Designing a nanobody against a lipocalin-like protein

The target is the lipocalin-like domain-containing protein of Thermoflexibacter ruber.

Target sequence: MKRLLTCTIFILFAFYTVSCTNQQVAITIASILSQGSGTWKVSYAKFGDEEAPAGMYDGFLIVFKSNGSYSVTNPKGSAVAPTTQPTGTWKEGTRNTVIFDGTVTVREVSGTLRSNKVIFEWEVSIPGKVTTTYRIELVKV

Starting nanobody, numbered sequentially along the chain: DVQLVESGGGLVQPGGSLRLSCAASESVLGIGWVAWYRQGPGEQRELVAVIFSSGITWYADSVKGRFTISRDNAKNMVYLLMSNLRPEDTAVYYCNRGESGPWGQGTQVTVSS

Computed backbone of the complex, before any changes:
């Protein structure tokens, strides 16, 4: 019983939805990403079979706000993330996906989601090149 | 296993150009990404440019628009074309496929008027 929806109060409701803070919503990627400060850093990146060199994403931060906006701090200018701009929009899609800027859909890698760690994968197609799977790991700051 | 040997450094004027070469002892297609790093006097090595086996490239902001990394698979070479050089580009340049080493001797680039 994982929804934050209503206050309730009876012993008969042993699995609970409780009080005025009870949004017992199923645990979702969106609720994890935007909870608290909503601030995450890249701890790992891979392009196809190749891990990104260390330093490529130093200082990268992304903030997910519950209003559906994001902001990115990217002092190295790396293109390791699915975001297309320093600020933009995000929303939860179907089947554990997140949609950035209405254009890039990433999938959460099944079995790895935690309150302080998220792993995303998505495909990048460049004309004239094979489609490459990108993977990033975000950890909460 | 794979040796990477840097060459092509030298003394140039501000605004000048140089092309650095990175010769690999084995096929560059089989070694994954190759990166150029640089180290100025008393500084830590910093990542400058990367070319992935897919052909995707990345550049540090300090060199973006001025430097171009490329790969010639037939010659087992990776290049760094440096244009519009500035005094702050003065460093020993290294090519490597791992930040831990082994590092080659590097090639000195000096930008001085």
């Amino acid at each position: 019983m994982k929804r934050l929806l209503t206050c309730t109060i009876f012993i008969l409701f042993a699995f609970y939805t409780v009080s005025c803070t009870n949004q017992q919503v199923a645990i979702t990627i969106a609720s994890i990403l935007s909870q608290g400060s909503g601030t995450w850093k890249v701890s790992y990146a891979k392009f196809g079979d190749e891990e990104a060199p260390a330093g490529m994403y130093d200082g990268f931060l992304i903030v997910f706000k519950s209003n559906g906006s994001y902001s990115v701090t990217n002092p190295k200018g790396s293109a390791v993330a699915p975001t297309t701009q320093p600020t933009g929009t995000w929303k939860e899609g179907t089947r554990n996906t997140v949609i950035f800027d209405g254009t890039v859909t990433v999938r959460e890698v099944s079995g790895t989601l935690r309150s302080n760690k998220v792993i995303f994968e998505w495909e990048v197609s460049i004309p004239g090149k094979v489609t490459t799977t990108y993977r990033i790991e975000l950890v909460k700051v | 296993d794979v040796q990477l040997v840097e060459s092509g450094g030298g003394l140039v004027q501000p605004g000048g150009s140089l092309r650095l070469s990175c010769a690999a002892s084995e096929s560059v297609l089989g070694i994954g990404w190759v990166a150029w790093y640089r180290q100025g006097p008393g500084e830590q090595r910093e990542l400058v440019a990367v070319i992935f086996s897919s052909g995707i490239t990345w550049y540090a902001d300090s060199v973006k628009g001025r430097f171009t990394i490329s790969r010639d698979n037939a010659k087992n070479m990776v290049y760094l074309l440096m244009s519009n050089l500035r005094p702050e580009d003065t460093a020993v340049y290294y090519c490597n496929r791992g930040e831990s080493g082994p590092w080659g001797q590097g090639t000195q680039v000096t930008v001085s008027s």

All structures and effects described here are predictions from a structural model, plausible but not verified by experiment.

1. Binder Ser53, in CDR2, hydrogen-bonds to target Glu50 through both side chain and backbone. What does S53A do? Prediction: The mutation is predicted to weaken binding, so the starting design remains the incumbent, the best so far. No reliable pose emerges, perhaps because this arrangement depends on the hydroxyl that alanine lacks.

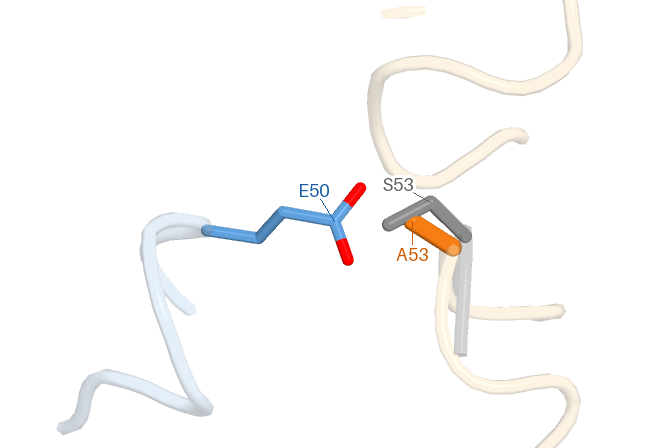
S53A overlaid on the incumbent's pose near target Glu50, with the old side chain gray, the new one orange and target residues blue. Only one of the repeated predictions is pictured each time, with dashes for its possible hydrogen bonds; the description keeps to bonds found in a majority of the models.

2. Binder Phe52 rests against target Phe47, Glu50, Pro53 and Met56, while binder Gly55 grazes target Lys129. What if F52R and G55A accompany S53G, which removes that hydroxyl? Prediction: Predicted affinity decreases. The binder's placement is uncertain; charged arginine may suit the largely nonpolar patch poorly.

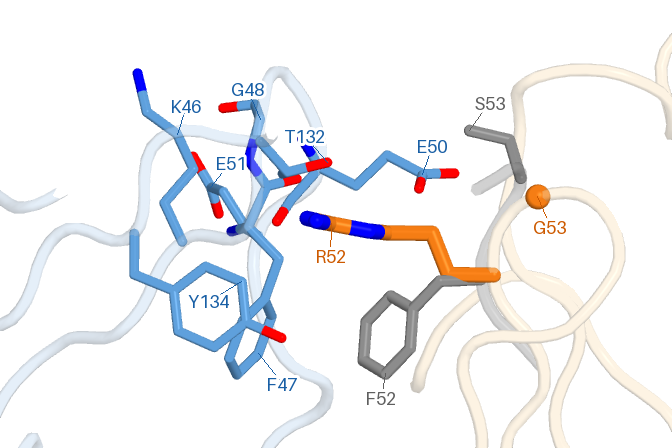
F52R and S53G overlaid on the incumbent's pose, near target Phe47, Glu50 and Tyr134.

3. How do F52W and S53E fare at those same contacts, together with Y59T, where the binder's tyrosine brushes target Lys76? Prediction: They are predicted to destabilize the complex. New contacts cannot be assigned, but a glutamate beside target Glu50 could be repelled.

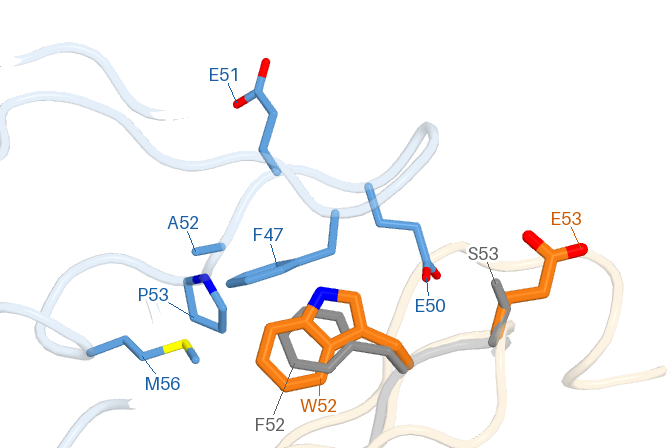
F52W and S53E overlaid on the incumbent's pose, near target Phe47, Glu50 and Met56.

4. F52L shrinks the side chain lying on target Phe47 and Met56, and S53F replaces the serine bonded to target Glu50. What follows? Prediction: The pair is predicted to weaken binding. No dependable pose results, and the missing hydroxyl may again matter in this setting.

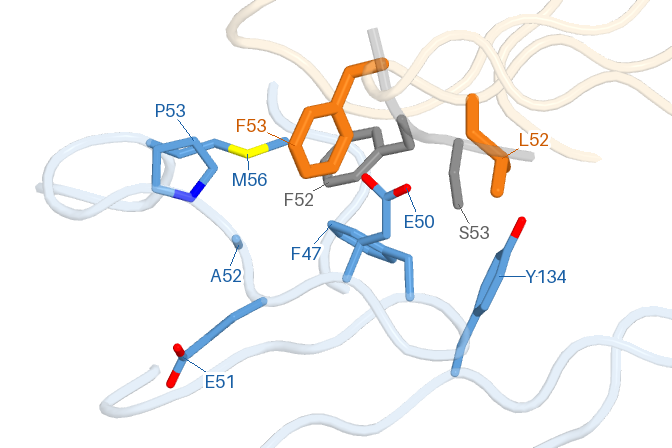
F52L and S53F near target Phe47, Glu50, Met56 and Tyr134.

5. Binder Gly32, in CDR1, just reaches target Glu50. What comes of G32R, with F52S at the nonpolar patch and G55A beside target Lys129? Prediction: Predicted affinity decreases. The geometry is unresolved, though serine probably covers the patch less well than phenylalanine.

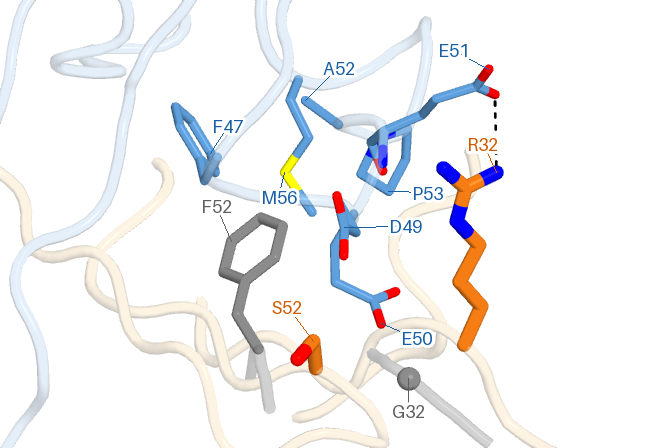
F52S and G32R near target Phe47, Asp49, Glu50 and Pro53.

6. What about G32P alone, at that light contact with target Glu50? Prediction: Proline is predicted to destabilize the complex. No clear pose is found. Its ring may restrict the backbone next to binder Trp33, which hydrogen-bonds to target Glu50 and Glu51.

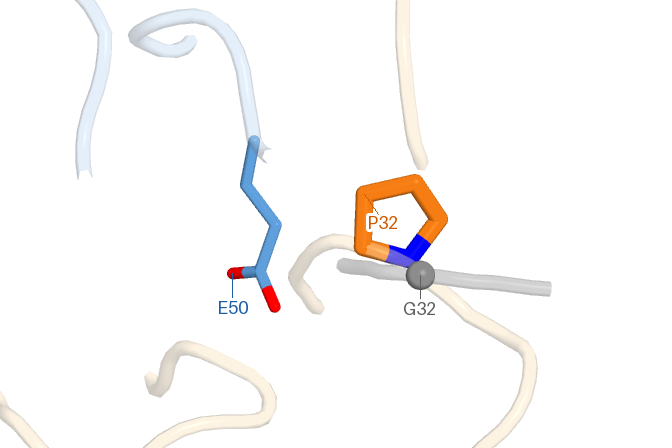
G32P beside target Glu50.

7. Binder Ser54 skims target Glu50, Lys129 and Thr132. What happens when it and its interface neighbors change through S53H, S54H and G55P? Prediction: The set is predicted to weaken binding. Contacts are uncertain; bulky rings and a rigid proline may distort this part of CDR2.

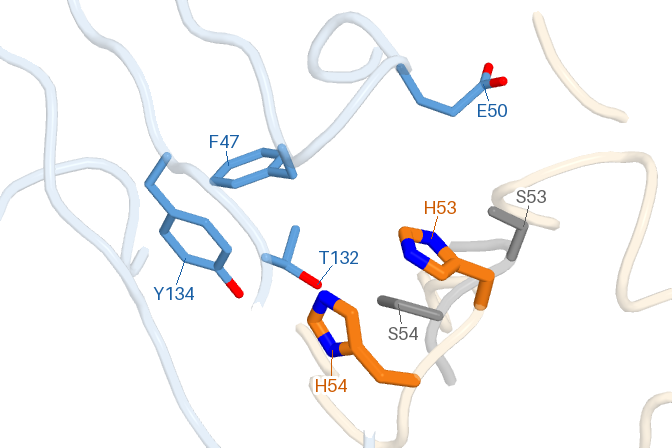
S53H and S54H near target Phe47, Glu50, Thr132 and Tyr134.

8. Binder Ile56 lies against target Ile126 and Tyr134. In CDR3, Gly98 has no lasting partner and Glu99 touches target Ala54. What do I56E, G98R and E99R bring? Prediction: Predicted affinity increases, and this variant becomes the incumbent. Binder Glu56 still touches target Ile126, and binder Arg99 hydrogen-bonds to the backbone of target Ala52, while binder Arg98 finds no regular contact. Binder Trp58 and Asp61 gain hydrogen bonds to the target backbone at Ser78 and Lys76, respectively. A more positive CDR3 may complement the target's acidic Glu50 and Glu51, but no single mutation can be credited.

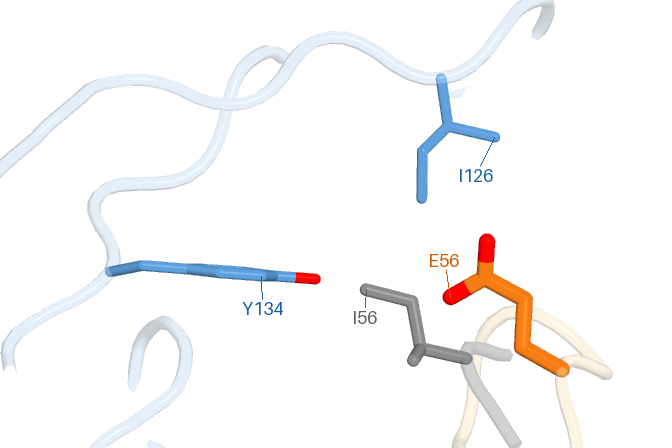
I56E beside target Ile126 and Tyr134.

9. Binder Ser54 now grazes target Lys129, and binder Tyr59 brushes target Lys76 and Gly77. How do S54V and Y59I fare? Prediction: They are predicted to weaken binding greatly. The binder cannot be placed reliably. Such faint contacts do not explain the loss, though beta-branched side chains might strain CDR2.

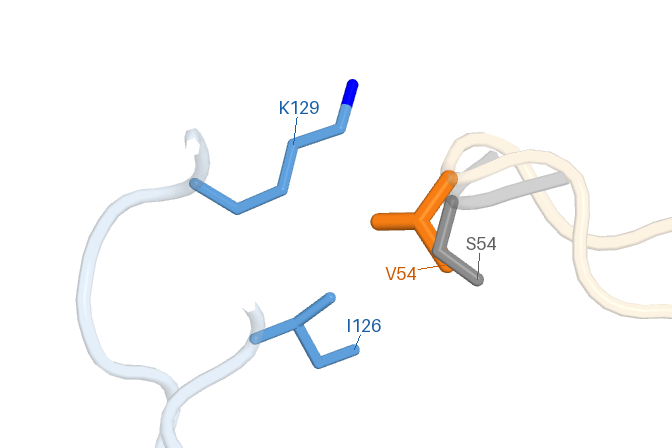
S54V overlaid on the incumbent's pose, near target Ile126 and Lys129.

10. Binder Trp33 holds target Glu50, Glu51 and Pro53; binder Phe52 meets target Phe47 and Met56; binder Arg99 bonds to target Ala52. What do W33Y, F52Y and R99K do? Prediction: Together they are predicted to destabilize the complex. No trustworthy pose emerges. Each keeps its chemical class, so exact shape and hydrogen-bond geometry may matter.

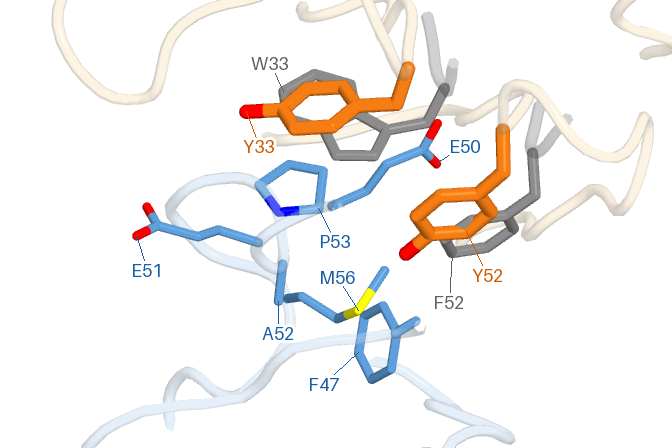
W33Y and F52Y near target Phe47, Glu50, Glu51 and Pro53.

11. What does F52L do alone, replacing the ring that touches target Phe47 and Met56? Prediction: It is predicted to strengthen binding greatly and is carried forward. The pose shifts, setting binder Leu52 against target Phe47 and Tyr134. Binder Trp33 reaches target Phe47, and binder Ser53 touches target Ile126 and trades its hydrogen bond with target Glu50 for one with Tyr134. Hydrogen bonds from the binder's Trp33 backbone to target Glu50, and from binder Tyr37 to target Ala54, disappear. The smaller, still nonpolar leucine apparently lets CDR2 settle against the target's strands.

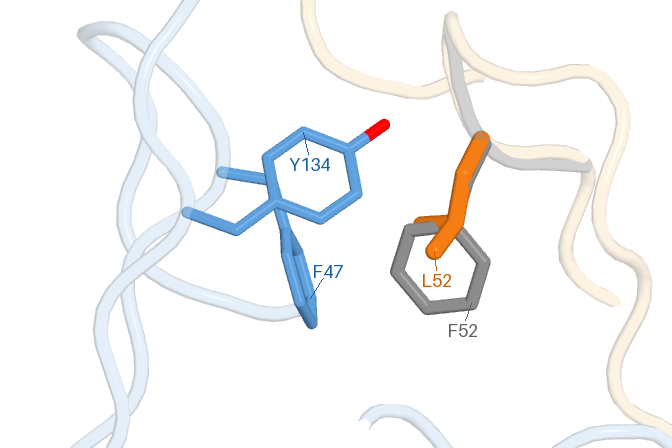
F52L near target Phe47 and Tyr134, with the old binder overlaid on the new pose.

12. Binder Ser53 now meets target Ile126 and Tyr134, while binder Ser100 has no regular partner. What follows from S53F and S100K? Prediction: Predicted affinity is essentially unchanged, and the incumbent stays. Binder Phe53 spreads over target Val124, Ser125, Ile126, Val130, Thr132 and Tyr134, while the lysine remains unengaged. The added packing may only offset the lost hydrogen bond.

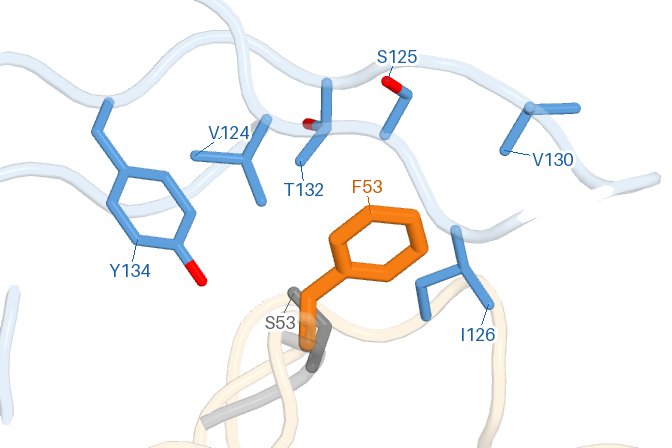
S53F among target Val124, Ile126, Val130, Thr132 and Tyr134.

13. Binder Leu29, in CDR1, lightly touches target Ile126 and Pro127. What is the effect of L29I? Prediction: Predicted affinity decreases sharply. Isoleucine makes no persistent contact, although binder Val50 gains one with target Met56. These small changes leave the size of the drop unexplained.

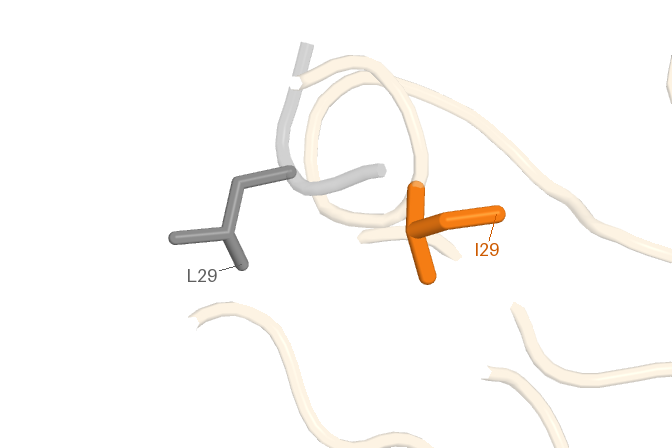
L29I, with the old binder overlaid on the new pose and no target residue close enough to draw.

14. Binder Val50 sits on target Pro53, and binder Ser54 lies against target Tyr134, bonding to it through the backbone. What about V50L with S54V? Prediction: The pair is predicted to destabilize the complex severely. Its pose is uncertain; either larger side chain could crowd a close fit.

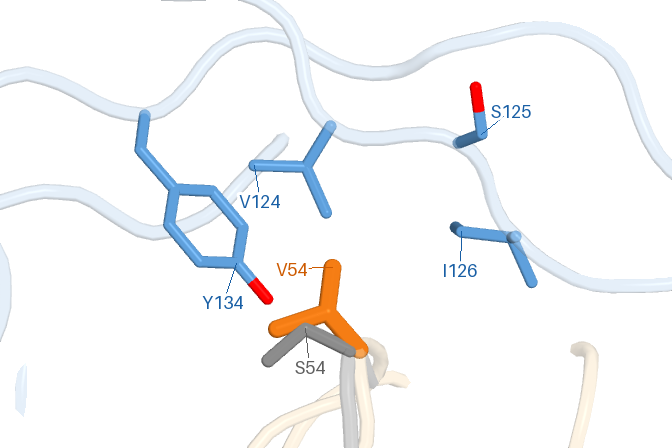
S54V overlaid on the incumbent's pose, near target Val124, Ser125, Ile126 and Tyr134.

15. The backbones of binder Ser54 and Tyr59 bond to target Tyr134 and Ser78, respectively, and binder Arg98 grazes target Glu50. How do S54P, Y59E and R98L fare? Prediction: They are predicted to weaken binding markedly. No dependable contacts emerge. Proline's lack of an amide hydrogen could matter, as could a more negative binder facing the target's acidic loop.

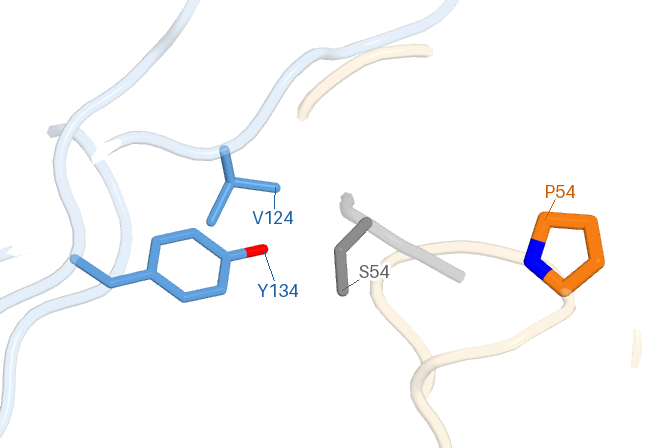
S54P overlaid on the incumbent's pose, near target Val124 and Tyr134.

16. Binder Arg99 forms a salt bridge with target Glu51 and contacts target Ala52 and Ala54. What if R99G joins S53H, beside target Ile126 and Tyr134, and Y59L, beside target Ser78? Prediction: Predicted affinity decreases steeply. Binder His53 touches target Ile126 and hydrogen-bonds to target Thr132, but the binder's Gly99 disengages and its Leu59 loses the backbone bond. Binder Trp33 also leaves target Phe47, and binder Ser54 releases target Tyr134. These scattered losses probably outweigh the new bond.

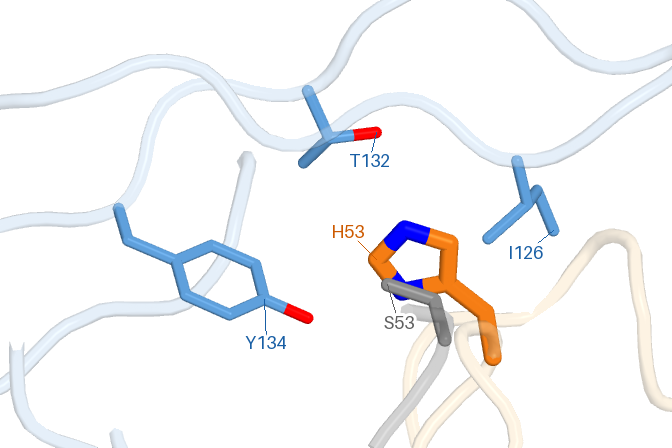
S53H beside target Ile126, Thr132 and Tyr134.

17. Binder Ser53 and Ser54 both bond to target Tyr134, and the former also touches target Ile126. What do S53F and S54A do together? Prediction: They are predicted to stabilize the complex and are kept. Binder Phe53 covers target Val124 to Ile126, Val130 to Thr132, and Tyr134, while binder Ala54 touches target Val124. Both backbones hydrogen-bond to target Tyr134, as does binder Glu56, and binder Trp33 gains a bond to the backbone of target Glu50. Comparison with round 12 suggests that alanine helps the ring settle on this nonpolar surface, although that variant also carries S100K.

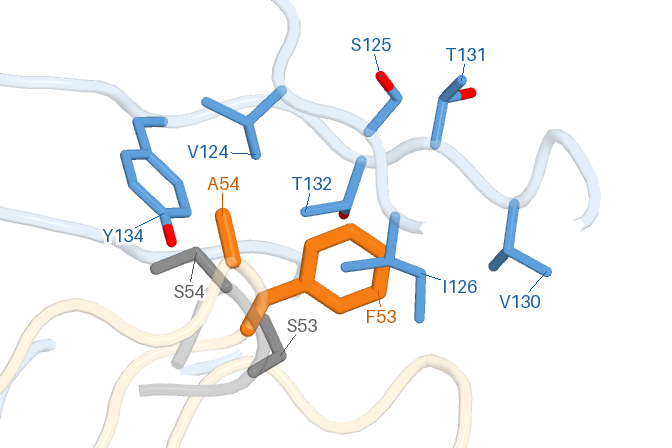
S53F and S54A among target Val124, Ile126, Val130, Thr132 and Tyr134.

The best design comes from round 17 and carries F52L, S53F, S54A, I56E, G98R and E99R. Its interface is confidently modelled, and it is predicted to bind far more strongly than the starting nanobody.

Final sequence: DVQLVESGGGLVQPGGSLRLSCAASESVLGIGWVAWYRQGPGEQRELVAVILFAGETWYADSVKGRFTISRDNAKNMVYLLMSNLRPEDTAVYYCNRRRSGPWGQGTQVTVSS

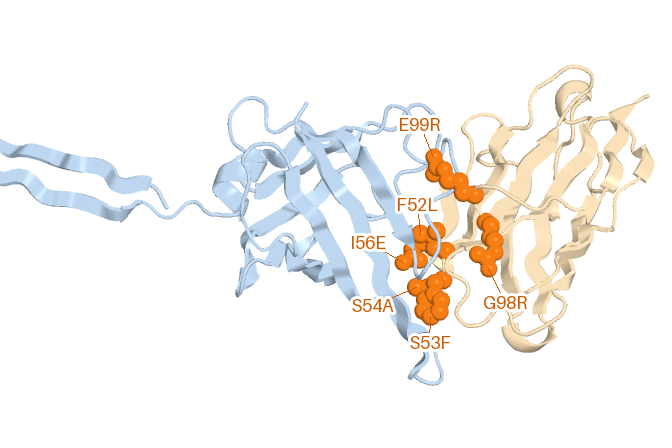
The final complex, with the target pale blue, the binder pale orange and side chains that differ from the start as orange spheres.

The predictions favor a nonpolar CDR2 against the target's strands at Phe47, Val124, Ile126 and Tyr134: leucine at binder position 52, phenylalanine at 53 and a small alanine at 54, with backbone hydrogen bonds to target Tyr134. Context matters, since F52L with S53F is predicted to weaken binding in the starting design.

Along the target's loop from Glu50 to Met56, they favor tryptophan at binder position 33, nonpolar binder Leu47 and Val50, and a positive CDR3. Binder Arg97 and Arg98 form salt bridges with target Glu50, and binder Arg99 with target Glu51. Binder Trp58, Tyr59 and Asp61 add hydrogen bonds along the target's Lys76 to Ser78 loop.

The predictions disfavor isoleucine at binder position 29, proline at 32 and, in the starting pose, alanine at 53. They also caution against a larger or rigid residue at 54 and against replacing binder Trp33, Val50, Tyr59 or the new arginines, though that evidence comes only from combined mutations.